Interviewer: A methionine sits between two phenylalanines and an acidic patch on our target, a post-transcriptional regulator from Kurthia.

The target reads: MVAFNELYQQVAFVLSMKCEDFALQGTHLTPEELWEFCLKYLWQHEKPEQLHIHSLIADLFSLSMQDYWRLHSAESS

The starting minibinder reads: MSIKEKFKRRVKLLIEVAKLIIEDIEKEFEDYDADVKVYDDDEDENVFGIDITFDASNLIIEYILEIDKDTGRLVLKELEIDSDDEEYEYYKRN

In silico complex, binder last:
């Protein structure tokens, strides 16, 4: 069970689509891993429950694999 | 999966996204008169859009997307939110 699980379940199909797109580019994530990344790096200042759903979905569509690797690698190092 | 099947999946996903947005807006603005339009770009067959219009609220949400026909990958090209309330206005182009 993830943080904001009810909202996660509503948009999980979008997360799955992003994961498939990232996998085509060589990055393999689960929807849960991608959700936790978004919570940590995209929505750390404004919780997703407080966003309009169209803004949340726009953030998901806008997230590139390059942005993901840049932010994830900086934190992991 | 074939490119045609990937395309069909992406269209279905976008329709479900529109449903989520409509449901959220209906609750927030009490505006139940939403119109959804999915269309292709006249000049670029790989580009298509979703327009969601709430007439009573004067709110328009437009996603412009590109599908890579070889892979089915979806890229957001533009998001525009046009509203009487400047707080809800938004524009992004990639």
């Amino acid at each position: 069970m993830v943080a904001f699980n009810e909202l996660y379940q509503q948009v999980a199909f979008v997360l799955s689509m992003k994961c498939e797109d990232f996998a085509l580019q060589g990055t393999h994530l689960t929807p849960e891993e991608l959700w936790e990344f978004c919570l940590k790096y995209l929505w750390q200042h404004e919780k997703p429950e407080q966003l309009h759903i169209h803004s949340l979905i726009a953030d998901l569509f806008s997230l590139s694999m390059q942005d993901y690797w840049r932010l994830h690698s900086a934190e992991s190092s | 999966m074939s490119i045609k099947e990937k395309f069909k999946r992406r269209v279905k996903l976008l329709i479900e996204v529109a449903k989520l947005i409509i449901e959220d807006i209906e609750k927030e603005f009490e505006d139940y008169d939403a119109d959804v339009k999915v269309y292709d770009d006249d000049e670029d067959e790989n580009v298509f859009g979703i327009d969601i219009t709430f007439d009573a609220s004067n709110l328009i949400i437009e996603y412009i997307l590109e599908i890579d026909k070889d892979t089915g990958r979806l890229v957001l090209k533009e998001l525009e939110i046009d509203s009487d309330d400047e707080e809800y206005e938004y524009y992004k182009r990639n």

How do they meet?

Designer: Every structure and binding effect here is computed, not measured. The binder's first helix and two strands cover target Met17, Phe13, Phe61 and Ile57, while its arginines pair with target Glu20 and Asp21. Residues are the binder's unless I call them the target's.

Interviewer: What happens with tyrosine in place of Leu13, phenylalanine in place of Leu20 and histidine in place of Glu28?

Designer: Computed binding goes down, and no reliable pose emerges. Both leucines touch target Phe13 in the starting design, so larger rings may crowd it.

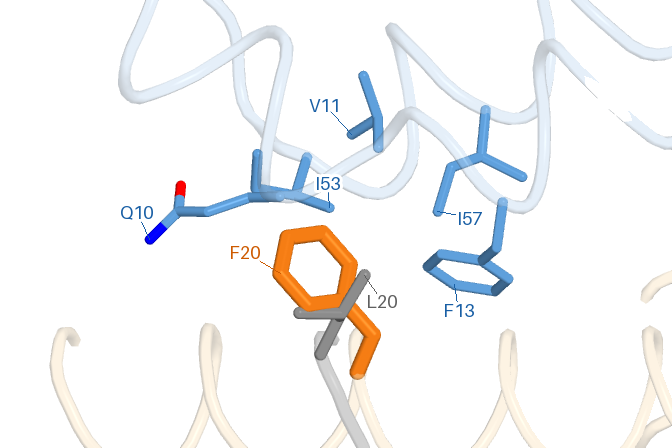
Phenylalanine (orange) in place of Leu20 (gray), with target Phe13 and Ile53 (blue). Each close-up shows one of several predicted models, with close polar atoms joined by dashes; the text goes by what most predictions agree on, which may be fewer bonds.

Interviewer: And phenylalanine in place of Val17?

Designer: The calculation strongly disfavors it. Valine fits against target Phe13 and Ile57; the mutant has no dependable pose, suggesting too little room for a ring.

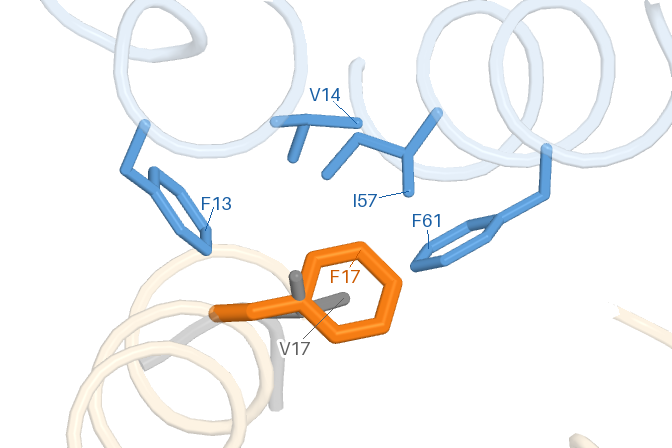
Phenylalanine in place of Val17, with target Phe13, Ile57 and Phe61.

Interviewer: Threonine in place of Glu28, isoleucine in place of Arg73 and alanine in place of Leu79?

Designer: The modelled interaction gets stronger, making this mutant the template for further edits. On the fourth strand, Ile73 reaches beyond target Asp21 to its Leu24 and Gln25, and Lys6 gains a salt bridge to target Asp21. Nonpolar packing may help, but no edit is isolated.

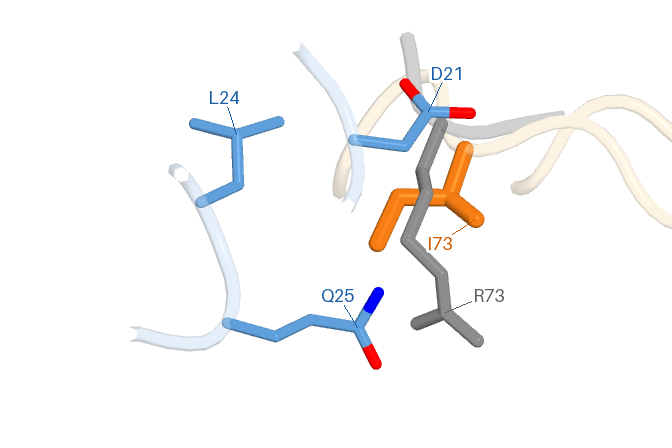
Isoleucine in place of Arg73, with target Asp21, Leu24 and Gln25.

Interviewer: Methionine in place of Leu20, serine in place of Asp24 and asparagine in place of Arg93?

Designer: Computed binding holds about level, so the template stays. The binder shifts and Ser24 hydrogen-bonds to target Ile53 and His54, but salt bridges to target Asp21 and Asp59 disappear.

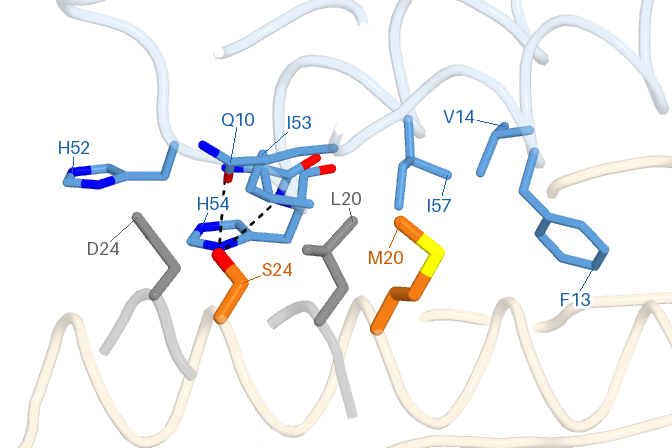
Methionine in place of Leu20 and serine in place of Asp24, with target His54 and Ile57.

Interviewer: Glutamate in place of both Leu20 and Ile73, with leucine in place of Ile21?

Designer: The modelled interaction gets much weaker, with no trustworthy pose. Charges may be poorly tolerated where the template meets target Phe13 and Leu24.

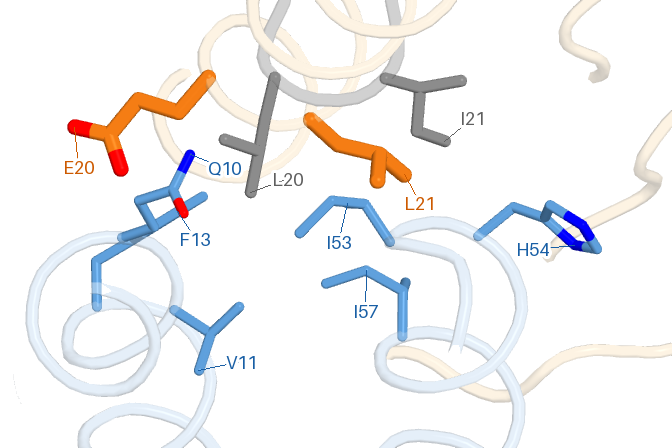
Glutamate in place of Leu20 and leucine in place of Ile21, overlaid on the template's pose, with target Phe13 and His54.

Interviewer: Glutamine in place of Arg10, asparagine in place of Tyr63 and threonine in place of Ile73?

Designer: Computed binding falls. All three positions disengage, losing Arg10's salt bridges to target Glu20 and Asp21 and Tyr63's hydrogen bond to the target's His54 backbone.

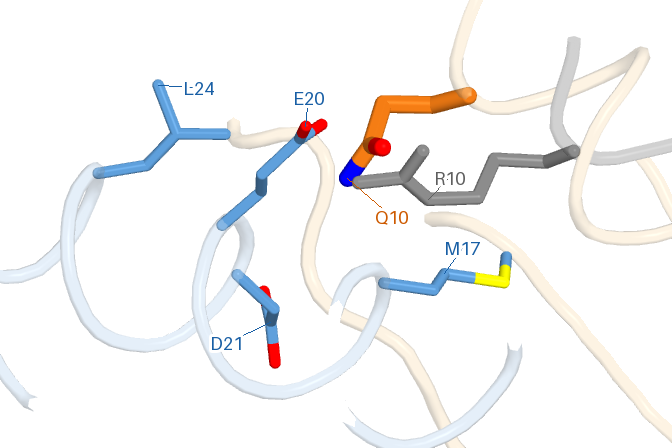
Glutamine in place of Arg10, with target Met17, Glu20 and Asp21.

Interviewer: What about glycine in place of Ala56?

Designer: The calculation favors it, and it joins the template. Neither residue in this loop steadily touches the target, so contacts don't explain the gain.

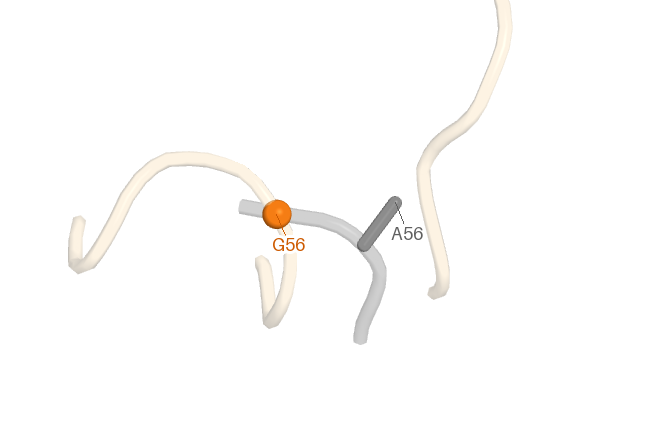
Glycine in place of Ala56, with no target residue nearby.

Interviewer: Serine in place of Asp24, alone?

Designer: The modelled interaction gets weaker. Serine adds hydrogen bonds to target His54, but Leu13 leaves target Phe13 and Phe61. As in the earlier combination, losses elsewhere may offset the new bonds.

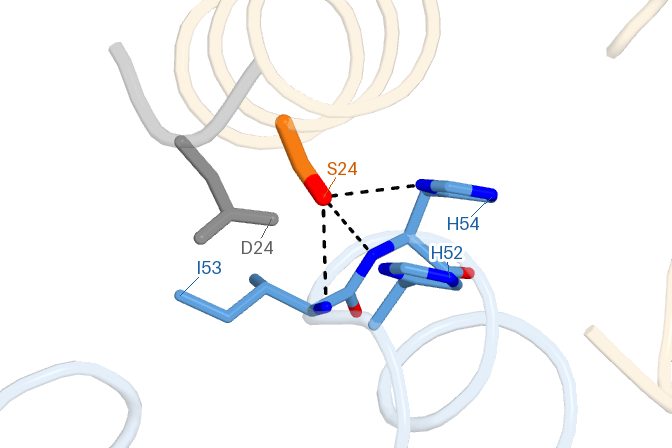
Serine in place of Asp24, with target Ile53 and His54.

Interviewer: Glutamine in place of Leu13, methionine in place of Leu20 and glycine in place of Glu30?

Designer: This mutant is disfavored by the calculation. Position 13 loses target Phe61 and position 20 loses target Ile53, plausibly thinning the hydrophobic interface. Loop position 30 stays uninvolved.

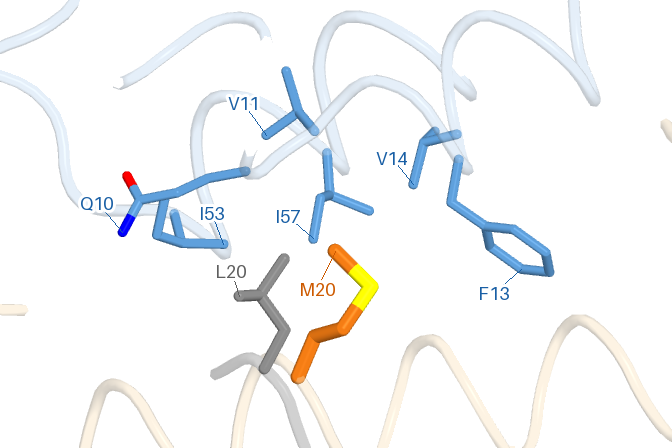
Methionine in place of Leu20, with target Phe13 and Ile53.

Interviewer: Lysine in place of Arg10, alanine in place of Ile73 and asparagine in place of Arg93?

Designer: Computed binding drops sharply. Lysine, lacking arginine's broad charged tip, keeps target Asp21 but loses its Glu20 and Met17. Alanine falls short of target Leu24. Either could contribute.

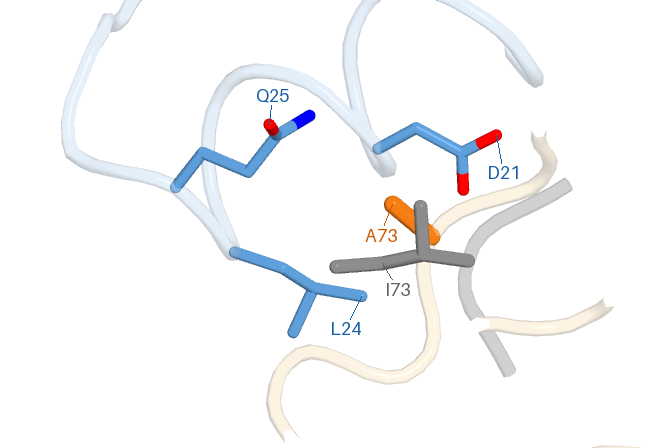
Alanine in place of Ile73, with target Asp21, Leu24 and Gln25.

Interviewer: And serine in place of Leu65?

Designer: Computed binding goes up, and the template takes the edit. This third-strand position nearly releases target Phe61, while Leu14 and Val17 settle onto target Met17 and Arg10 hydrogen-bonds to its backbone. The smaller residue may let the binder reseat.

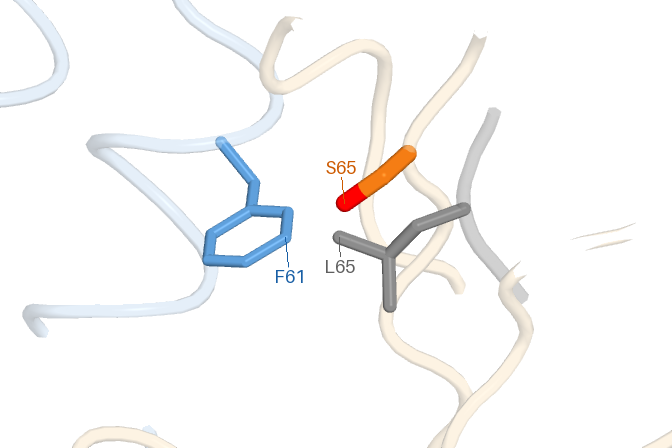
Serine in place of Leu65, with target Phe61.

Interviewer: Tyrosine in place of Lys92?

Designer: The modelled interaction gets far weaker. This second-helix lysine only grazes target Leu51 and Ser55, and tyrosine makes no lasting contact. The cost may come from a shift that takes Val17 off target Met17.

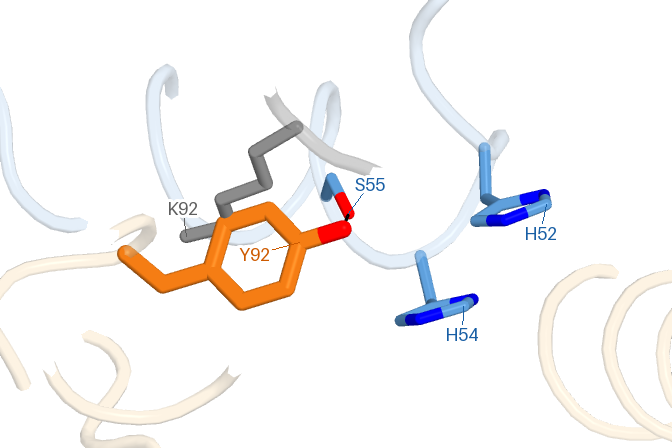
Tyrosine in place of Lys92, with the template overlaid on the new pose near target His54 and Ser55.

Interviewer: Lysine in place of Arg10, glutamine in place of Leu13 and alanine in place of Leu74?

Designer: The calculation heavily disfavors them. Gln13 still touches target Met17, but lysine again holds only target Asp21, and Leu20 loses its hydrophobic partners.

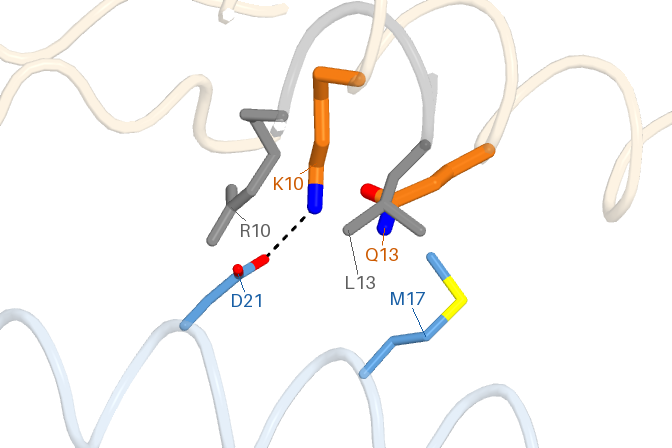
Lysine in place of Arg10 and glutamine in place of Leu13, with the template overlaid on the new pose near target Met17 and Asp21.

Interviewer: Isoleucine in place of Glu16, alanine in place of Leu74 and tyrosine in place of Lys92?

Designer: Computed binding goes far down, leaving the pose uncertain. Glu16 lies against target Phe13 in the template, but the tyrosine alone is already costly, so isoleucine's effect is unclear.

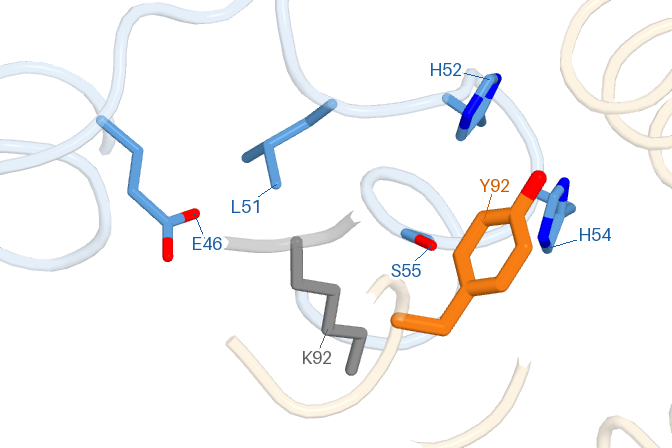
Tyrosine in place of Lys92, overlaid on the template's pose, with target Leu51 and Ser55.

Interviewer: What about leucine in place of Ile25?

Designer: It greatly weakens the modelled interaction. Position 25 loses target His54, and Thr28 loses target His52 and His54. Isoleucine's branching may suit this end of the helix.

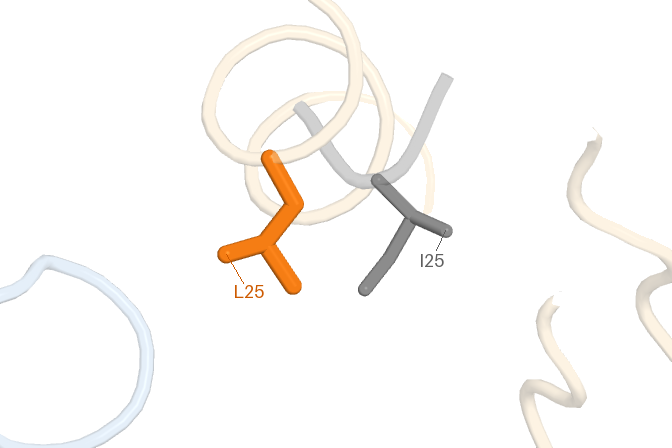
Leucine in place of Ile25, with the template overlaid on the new pose.

Interviewer: Alanine in place of Leu74, alone?

Designer: Computed binding falls steeply, and no convincing pose remains. Leu74 has no persistent target contact in the template, so it may instead brace the binder's fold.

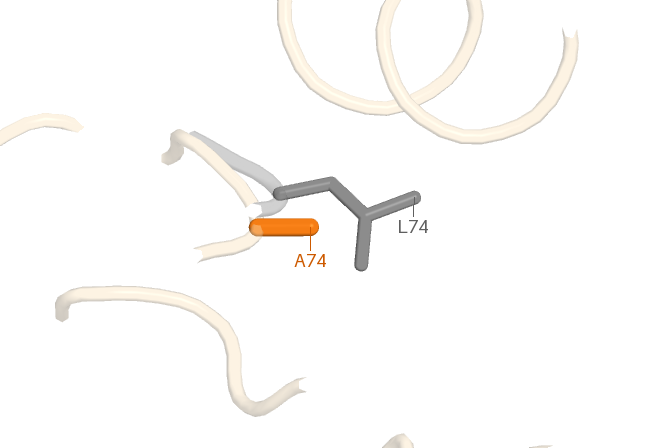
Alanine in place of Leu74, with no target residue nearby.

Interviewer: Arginine in place of Leu20, threonine in place of Val75 and aspartate in place of Glu78?

Designer: The calculation strongly disfavors this mutant and cannot place it reliably. Arginine would bring charge against target Phe13, Ile53 and Ile57, though the two strand edits may also matter.

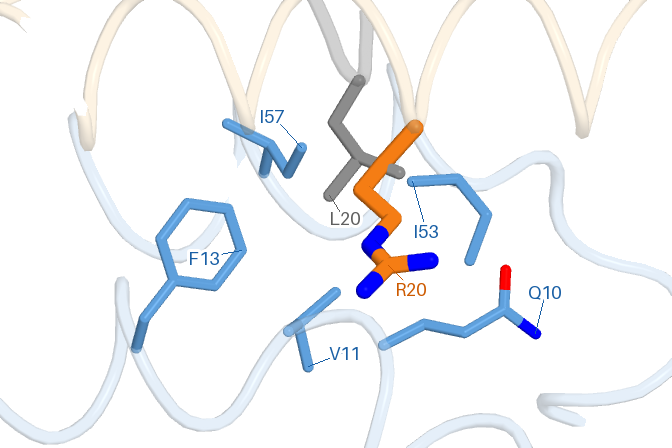
Arginine in place of Leu20, with target Phe13, Ile53 and Ile57.

Interviewer: And arginine in place of Lys12?

Designer: The modelled interaction gets much weaker. Neither residue steadily touches the target, so direct contacts offer no explanation, although Leu14 and Val17 slip off target Met17.

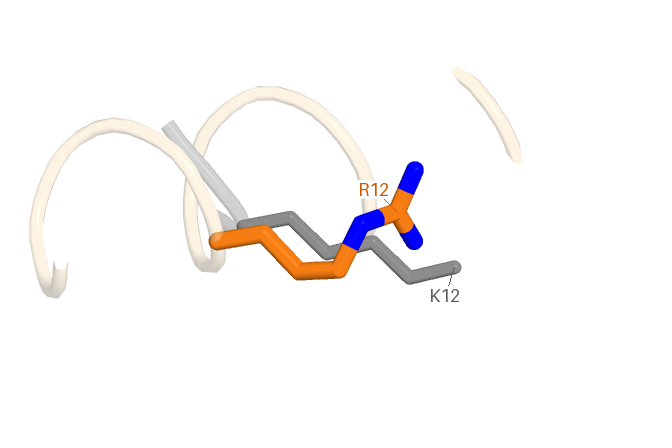
Arginine in place of Lys12, with no target residue nearby.

Interviewer: Which design comes out best?

Designer: The template carrying Thr28, Gly56, Ser65, Ile73 and Ala79, whose predicted binding is far stronger than the start's.

It reads: MSIKEKFKRRVKLLIEVAKLIIEDIEKTFEDYDADVKVYDDDEDENVFGIDITFDGSNLIIEYISEIDKDTGILVLKEAEIDSDDEEYEYYKRN

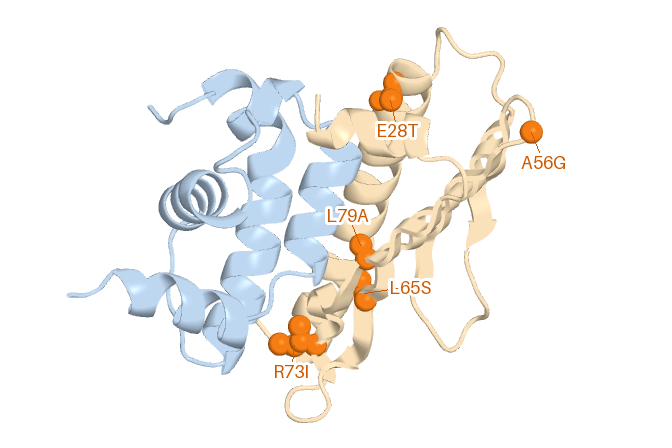
The final complex, with target pale blue, binder pale orange and changed side chains as orange spheres.

Interviewer: So what does this target want from a binder?

Designer: The predictions favor aliphatic side chains at 13, 14, 17, 20 and 21, covering target Phe13, Met17, Ile53, Ile57 and Phe61. They favor arginine at 10, spanning target Glu20 and Asp21, with Arg9 alongside. Asp24, Ile25, Thr28 and Tyr63 surround target His54 with packing and hydrogen bonds. On the fourth strand, Ile73 meets target Leu24, and Leu76 covers target Met17 and Phe61.

They also favor small residues at 56 and 65, and keeping Lys12, Leu74 and Lys92 despite their scant contact. They disfavor phenylalanine at 17 and leucine at 25 and, judging only from combined edits, charge at 20 or giving up the arginine at 10.